The binder covered a surface of a helix-turn-helix domain-containing protein from Chroococcales, centred on a helix bearing two arginines and two aromatic side chains, with a loop on either side.

Target sequence: MPKSLTTSEPNILRPEDFDPPLKRKEPSLPGYWTLKEIATELNISFRRVGYDITGYPQKNIEPSLKAFKVGPIFLVSDENALEYIKRYRERKKS

Starting antibody Fv: VH: EVKLLESGPGLVQPSQTLSLTCTVSGFSFPSDEDSWVRQPPGKGLEWIAAILDPDFTDYNSALKSRLSINRDTSKSQVFLKMNSLQTEDTAIYFCTRADDADDYSYWGPGTMVTVSS VL: DIQMTQSPPSLSASLGDKVTITCQASQDLFYYLAWYQQKPGKAPRQLIRYISELTLGTPSRFSGSGSGRDFSFSISNVASEDIASYYCLQSFGNRTFGAGTKLEIK

A model of the two together, with the target as the first chain:
Amino acid sequence: MPKSLTTSEPNILRPEDFDPPLKRKEPSLPGYWTLKEIATELNISFRRVGYDITGYPQKNIEPSLKAFKVGPIFLVSDENALEYIKRYRERKKS
Amino acid sequence: EVKLLESGPGLVQPSQTLSLTCTVSGFSFPSDEDSWVRQPPGKGLEWIAAILDPDFTDYNSALKSRLSINRDTSKSQVFLKMNSLQTEDTAIYFCTRADDADDYSYWGPGTMVTVSS
Amino acid sequence: DIQMTQSPPSLSASLGDKVTITCQASQDLFYYLAWYQQKPGKAPRQLIRYISELTLGTPSRFSGSGSGRDFSFSISNVASEDIASYYCLQSFGNRTFGAGTKLEIK
Repeated sequence: MPKSLTTSEPNILRPEDFDPPLKRKEPSLPGYWTLKEIATELNISFRRVGYDITGYPQKNIEPSLKAFKVGPIFLVSDENALEYIKRYRERKKS
Repeated sequence: EVKLLESGPGLVQPSQTLSLTCTVSGFSFPSDEDSWVRQPPGKGLEWIAAILDPDFTDYNSALKSRLSINRDTSKSQVFLKMNSLQTEDTAIYFCTRADDADDYSYWGPGTMVTVSS
Repeated sequence: DIQMTQSPPSLSASLGDKVTITCQASQDLFYYLAWYQQKPGKAPRQLIRYISELTLGTPSRFSGSGSGRDFSFSISNVASEDIASYYCLQSFGNRTFGAGTKLEIK
């Protein structure tokens, strides 16, 4: 049966947990991801990521990604960004 | 560097289907969005369709039932199809590309489409 | 669709004037607002993106400001080459151009 891969079962995703590896080498702001960085990881439009923050009811998209607005820029915490990337990659497989 | 060029039929009759092609040349990264914008003679710009991803297209709601946008990245081409043409669809049709998050930085010169019998 | 109300529909200015064009959106656009210039017989050209960021090659006498739903575009020291139509574009939802503003020089 499936087993844990470390001494514990962490609830928090880390960049090294991803396969394929994440593309981002250096964060624009430590502790956070920009929408452009997330879009690059998923090979989708910047606009598509934005809809997951705000929702887009006409296409049955509800908000699913928490972000903080700093001036004109949205920032997503490392934890929320990594969870979002993981979920998105899993949905594309199904 | 990146250049866009529209091609289309010029003159079409009412009730026919319009097919337009935008050919992208020069160096380009995978685009965030490719779109079509039209301008009737003497009037303003009207956005009509966009393709962001193969599974994500968006349309001007007033025109949506008559429109289809597609993209073939292997040929560097973007396509627009518009059914049931009317004389009010007479316009210059531009293709445009947003490479840096939601802003149209690249435009073709436009192609005139006249809908007349 | 998100509605954009652009004012005024036309402007007449003297050389050296400062002119201001406004756009009001039917909902919050965050930073998804740009300004375009279109000279007669030409494709539109983007002057400003993200509300206030001048694109490469845009003279500093052009400026943009605003937030939420209310946005302004200004030309200081209007020159003869500024004769054109100007459009705001929202790109938060789908896309909507303002109706445009035609600038003429007296």

Numbering is sequential along each chain; antibody residues are marked heavy or light, and all others belong to the target. All structures and binding changes described here were computed, not measured.

## Variant 1: light 32

With light tyrosine 32 changed to aspartate, the predicted interface became stronger, making this the current lead. Neither side chain held a steady target contact. Elsewhere, heavy Leu52 gained backbone hydrogen bonds to Ser45 and heavy Ser31 met Asn43, while light Phe30 and light Phe92 lost packing. The benefit was presumably indirect.

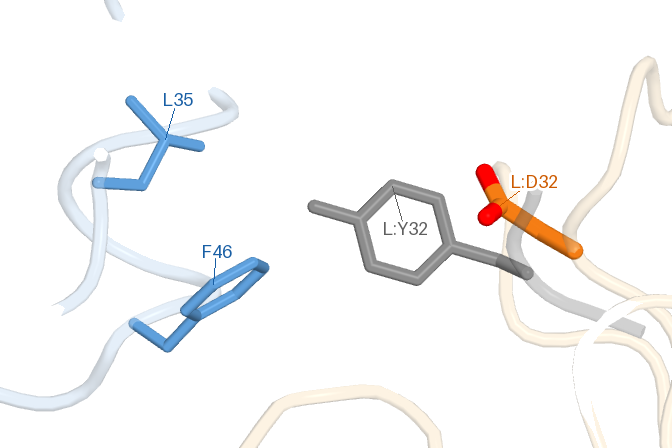
Light tyrosine 32 to aspartate, with the old side chain gray, the new one orange, and target Leu35 and Phe46 blue. Here and below, any dashes link polar atoms that lie close in one sampled model; the text counts only contacts that most of the models share.

## Variant 2: heavy 52 and 58

Modelling indicated that heavy leucine 52 to glutamine with heavy aspartate 58 to valine greatly weakened the interface. The leucine had rested against Ser45, Arg47, Arg48 and Tyr51, and the aspartate had hydrogen-bonded to Tyr56. No reliable binding arrangement emerged, and the two effects could not be separated.

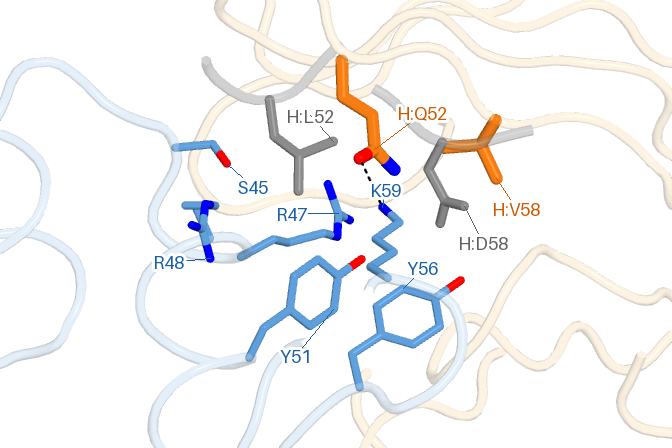
Heavy leucine 52 to glutamine and heavy aspartate 58 to valine, with Arg47, Tyr51 and Tyr56.

## Variant 3: heavy 30

For heavy proline 30 to threonine, the computed change in binding was negligible, and proline stayed. Both residues only grazed Asn43, suggesting a peripheral position.

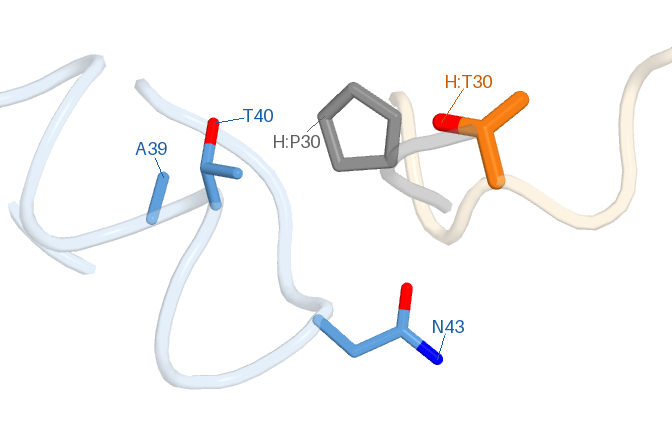
Heavy proline 30 to threonine, with Ala39, Thr40 and Asn43.

## Variant 4: light 95

Changing light arginine 95 to tyrosine brought a decline in predicted binding, so arginine stayed. Tyrosine removed a positive charge beside Arg47, kept the packing and added a hydrogen bond to it. These apparently favorable contacts did not explain the loss.

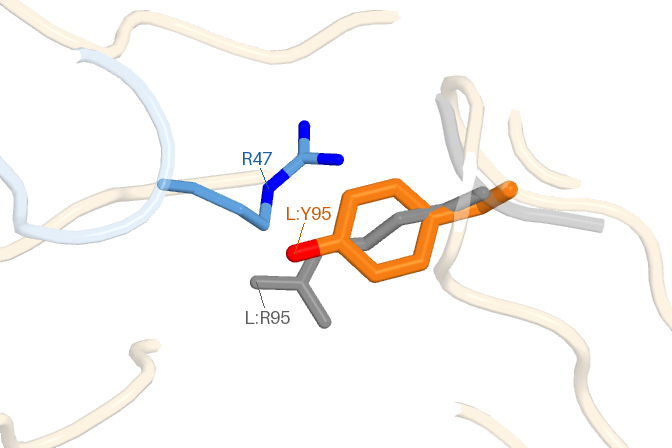
Light arginine 95 to tyrosine, with Arg47.

## Variant 5: heavy 52

The heavy leucine 52 to isoleucine variant was predicted to bind far more weakly than the current lead. It could not be placed on the target with confidence. Isoleucine is similarly hydrophobic but branches nearer the backbone, so packing on the helix and backbone bonding to Ser45 may have depended on leucine's shape.

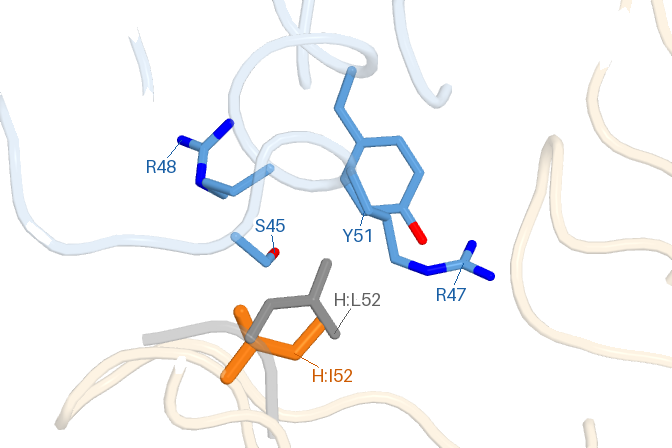
Heavy leucine 52 to isoleucine, with Ser45, Arg47, Arg48 and Tyr51.

## Variant 6: heavy 56 and light 93

Introduced together, heavy phenylalanine 56 to tyrosine and light glycine 93 to aspartate were a large setback for modelled binding. The phenylalanine had lain against Arg48, Tyr51, Tyr56, Lys59 and Ile61, while the glycine backbone bonded to Arg47 and Tyr51. The resulting complex was uncertain, and neither change could be blamed alone.

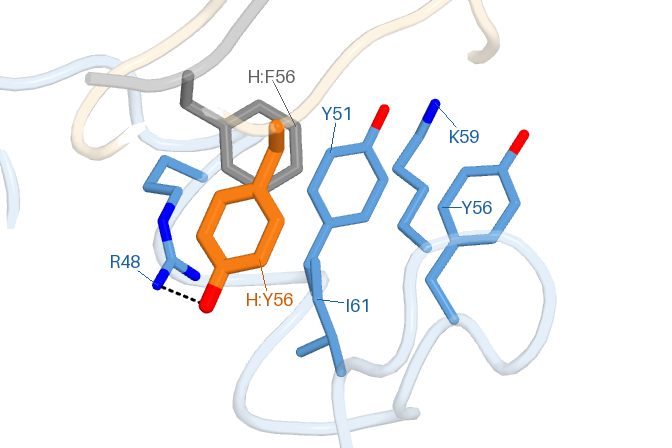
Heavy phenylalanine 56 to tyrosine, with Arg48, Tyr51 and Ile61.

## Variant 7: heavy 58

With heavy aspartate 58 changed to arginine, the predicted interface became far weaker. No dependable structure resulted. A short acid bonded to Tyr56 had given way to a long cation, probably a poor match near Arg47 and Lys59.

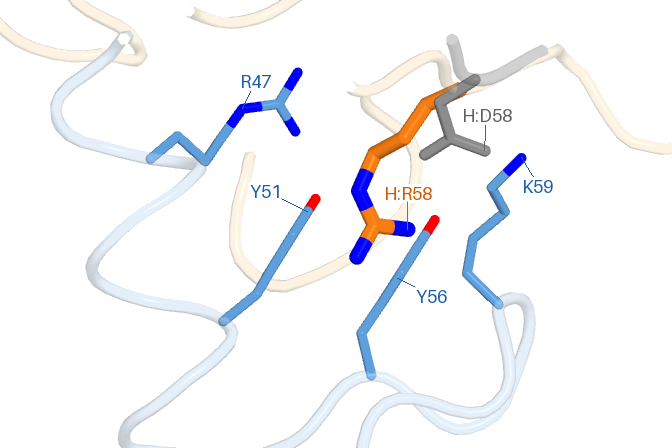
Heavy aspartate 58 to arginine, overlaid on the earlier design's pose, with Arg47, Tyr56 and Lys59.

## Variant 8: heavy 33

Modelling showed heavy glutamate 33 to tyrosine sharply weakening the interface. Glutamate had formed a salt bridge with Arg47, which a neutral ring cannot do. That loss was a plausible cause, though the new contacts were unresolved.

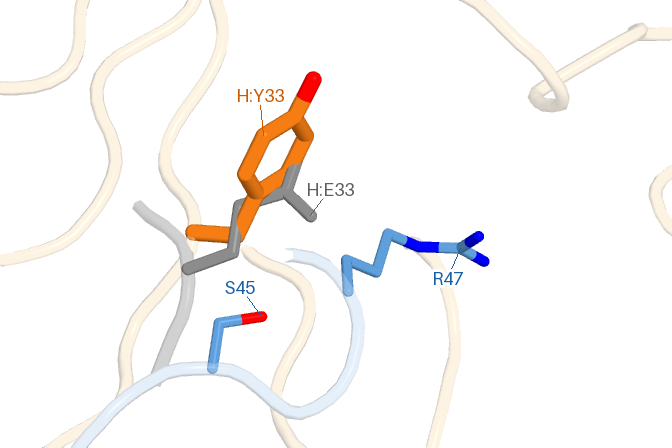
Heavy glutamate 33 to tyrosine, with Ser45 and Arg47.

## Variant 9: heavy 33 and 56

For heavy glutamate 33 to threonine with heavy phenylalanine 56 to tyrosine, the computed result was a large decrease in binding. The antibody found no convincing placement. The pair removed the acid facing Arg47 and added a hydroxyl to a well-packed ring; either could have mattered.

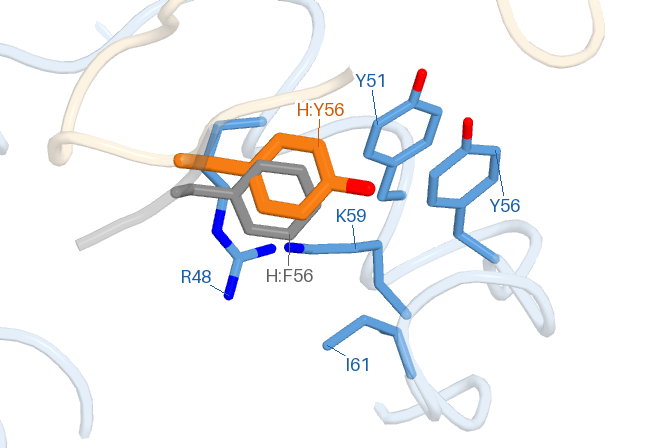
Heavy phenylalanine 56 to tyrosine, overlaid on the earlier design's pose, with Arg48, Tyr51 and Lys59.

## Variant 10: heavy 56

Changing heavy phenylalanine 56 to glutamine produced a steep decline in expected binding. The bound geometry was again uncertain. A flexible amide probably could not replace the ring between helix and loop, and both tyrosine-containing variants were also consistent with a preference for a nonpolar ring here.

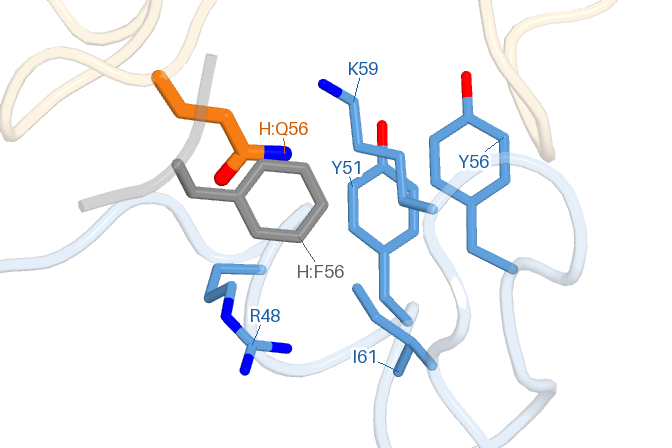
Heavy phenylalanine 56 to glutamine, with Tyr51, Tyr56 and Ile61.

## Variant 11: light 93

The light glycine 93 to aspartate variant had weaker predicted binding than the current lead. Backbone bonds to Arg47 and Tyr51 gave way to glancing contact with Tyr56 and Gln58. Light Asn94 gained a hydrogen bond to Tyr56, but heavy Leu52 lost its bonds to Ser45. The decline was milder than in variant 6, suggesting that heavy Tyr56 had added harm there.

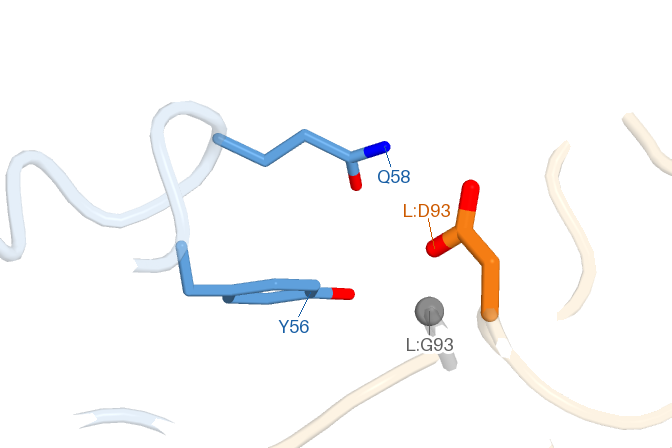
Light glycine 93 to aspartate, with Tyr56 and Gln58.

## Variant 12: heavy 52 and light 94

In combination, heavy leucine 52 to isoleucine and light asparagine 94 to tyrosine were a major setback for predicted binding. The asparagine backbone had bonded to Arg47, but no trustworthy complex remained for comparison. Isoleucine alone had already been very costly, leaving tyrosine's effect unknown.

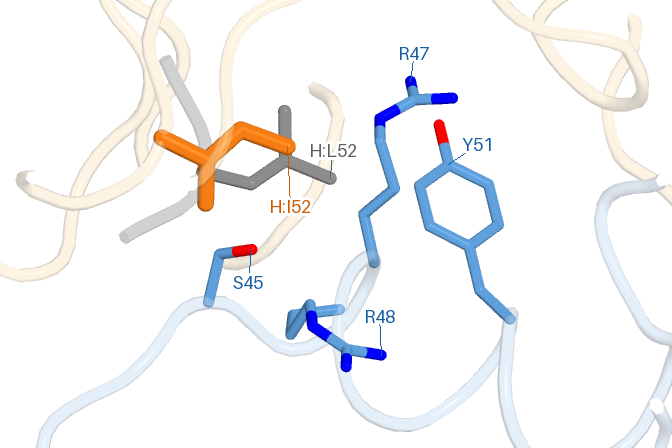
Heavy leucine 52 to isoleucine, with Ser45, Arg47 and Tyr51.

## Variant 13: light 93 and 94

Under light glycine 93 to glutamine and light asparagine 94 to glycine, the modelled interface became stronger, and both joined light Asp32 in the current lead. The glutamine lay against Tyr56, and the new glycine's backbone bonded to Tyr51 and Tyr56. Both positions released Arg47, which gained a salt bridge with heavy Asp102 and a backbone bond from light Ser91.

Moving the flexible glycine may have let the loop settle differently, outweighing some lost heavy-chain packing and the approach of heavy Lys64 to Lys59. Neither change was tested alone.

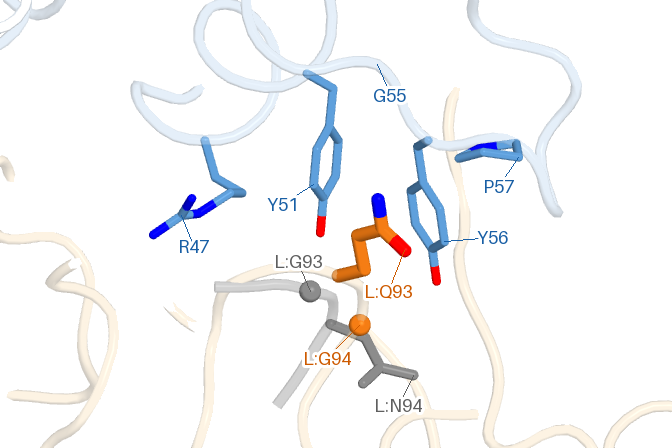
Light glycine 93 to glutamine and light asparagine 94 to glycine, with Arg47, Tyr51 and Tyr56.

## Variant 14: heavy 53

Modelling indicated that heavy aspartate 53 to asparagine strengthened the interface, and it was carried forward. The position gave up a salt bridge to Arg48 and a hydrogen bond to Tyr88, but bonded to Asn43's side chain and backbone and paired backbones with Ser45. Heavy Asp32 gained bonds to Ser45 and the Phe46 backbone as heavy Ser31 lost its contacts nearby. Unlike aspartate, the amide side chain can donate hydrogen bonds, which probably suited this loop.

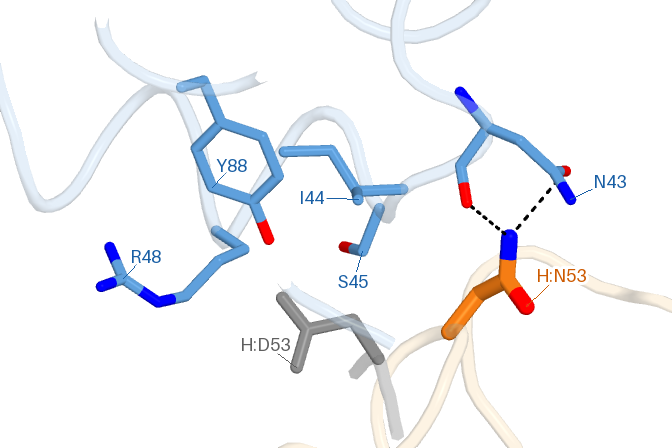
Heavy aspartate 53 to asparagine, with Asn43, Ser45, Arg48 and Tyr88.

## Variant 15: heavy 32 and light 91

For heavy aspartate 32 to leucine with light serine 91 to isoleucine, computed binding decreased, and neither was kept. Leucine still touched Phe46 but lost the hydrogen bonds to it and Ser45. Isoleucine retained the backbone bond to Arg47, which gained a salt bridge with light Asp32. The lost polar contacts offered one explanation, but the changes were not separated.

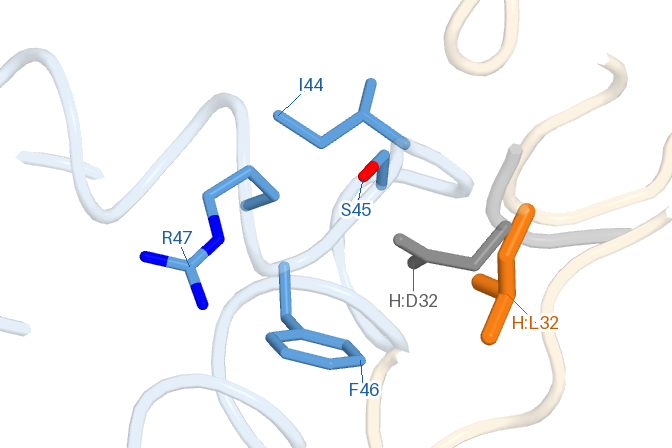
Heavy aspartate 32 to leucine, with Ser45, Phe46 and Arg47.

## Variant 16: heavy 53

The heavy asparagine 53 to histidine variant was predicted to bind on par with the current lead, which stood. Histidine preserved the bonds to Asn43 and the Ser45 backbone, suggesting that either polar side chain could serve.

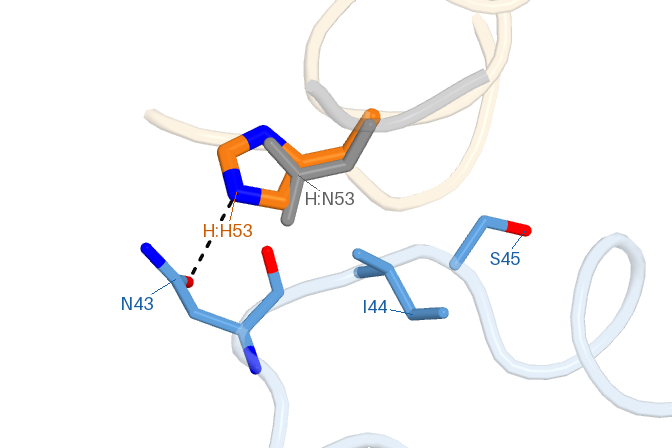
Heavy asparagine 53 to histidine, with Asn43, Ile44 and Ser45.

## The resulting design

Variant 14 was best overall, with far stronger predicted binding than the start. It carried light Asp32, light Gln93, light Gly94 and heavy Asn53.

Final sequence: VH: EVKLLESGPGLVQPSQTLSLTCTVSGFSFPSDEDSWVRQPPGKGLEWIAAILNPDFTDYNSALKSRLSINRDTSKSQVFLKMNSLQTEDTAIYFCTRADDADDYSYWGPGTMVTVSS VL: DIQMTQSPPSLSASLGDKVTITCQASQDLFYDLAWYQQKPGKAPRQLIRYISELTLGTPSRFSGSGSGRDFSFSISNVASEDIASYYCLQSFQGRTFGAGTKLEIK

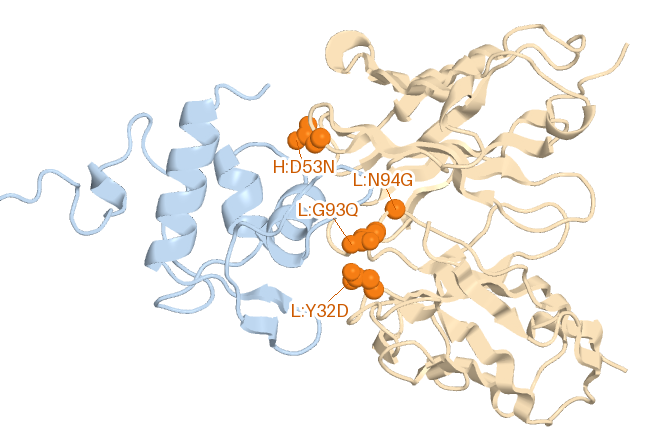
The final complex, with the target pale blue, the binder pale orange and side chains differing from the start as orange spheres.

## What the target favored

The predictions favored precisely shaped nonpolar side chains, heavy Leu52 and heavy Phe56, against the central helix. Around them belonged hydrogen-bonding partners: asparagine or histidine at heavy 53 for Asn43, heavy Asp32 for Ser45, and heavy Asp58 and the light Gln93–Gly94 pair for Tyr56. Heavy Asp100 and heavy Asp102, both untested, paired with Lys36 and Arg47.

The predictions also favored aspartate at light 32 and keeping light Arg95 and heavy Glu33, although the latter's early salt bridge was not among the final contacts. They argued against reshaping heavy 52, adding polarity at heavy 56, or placing a positive charge at heavy 58 on this already basic surface.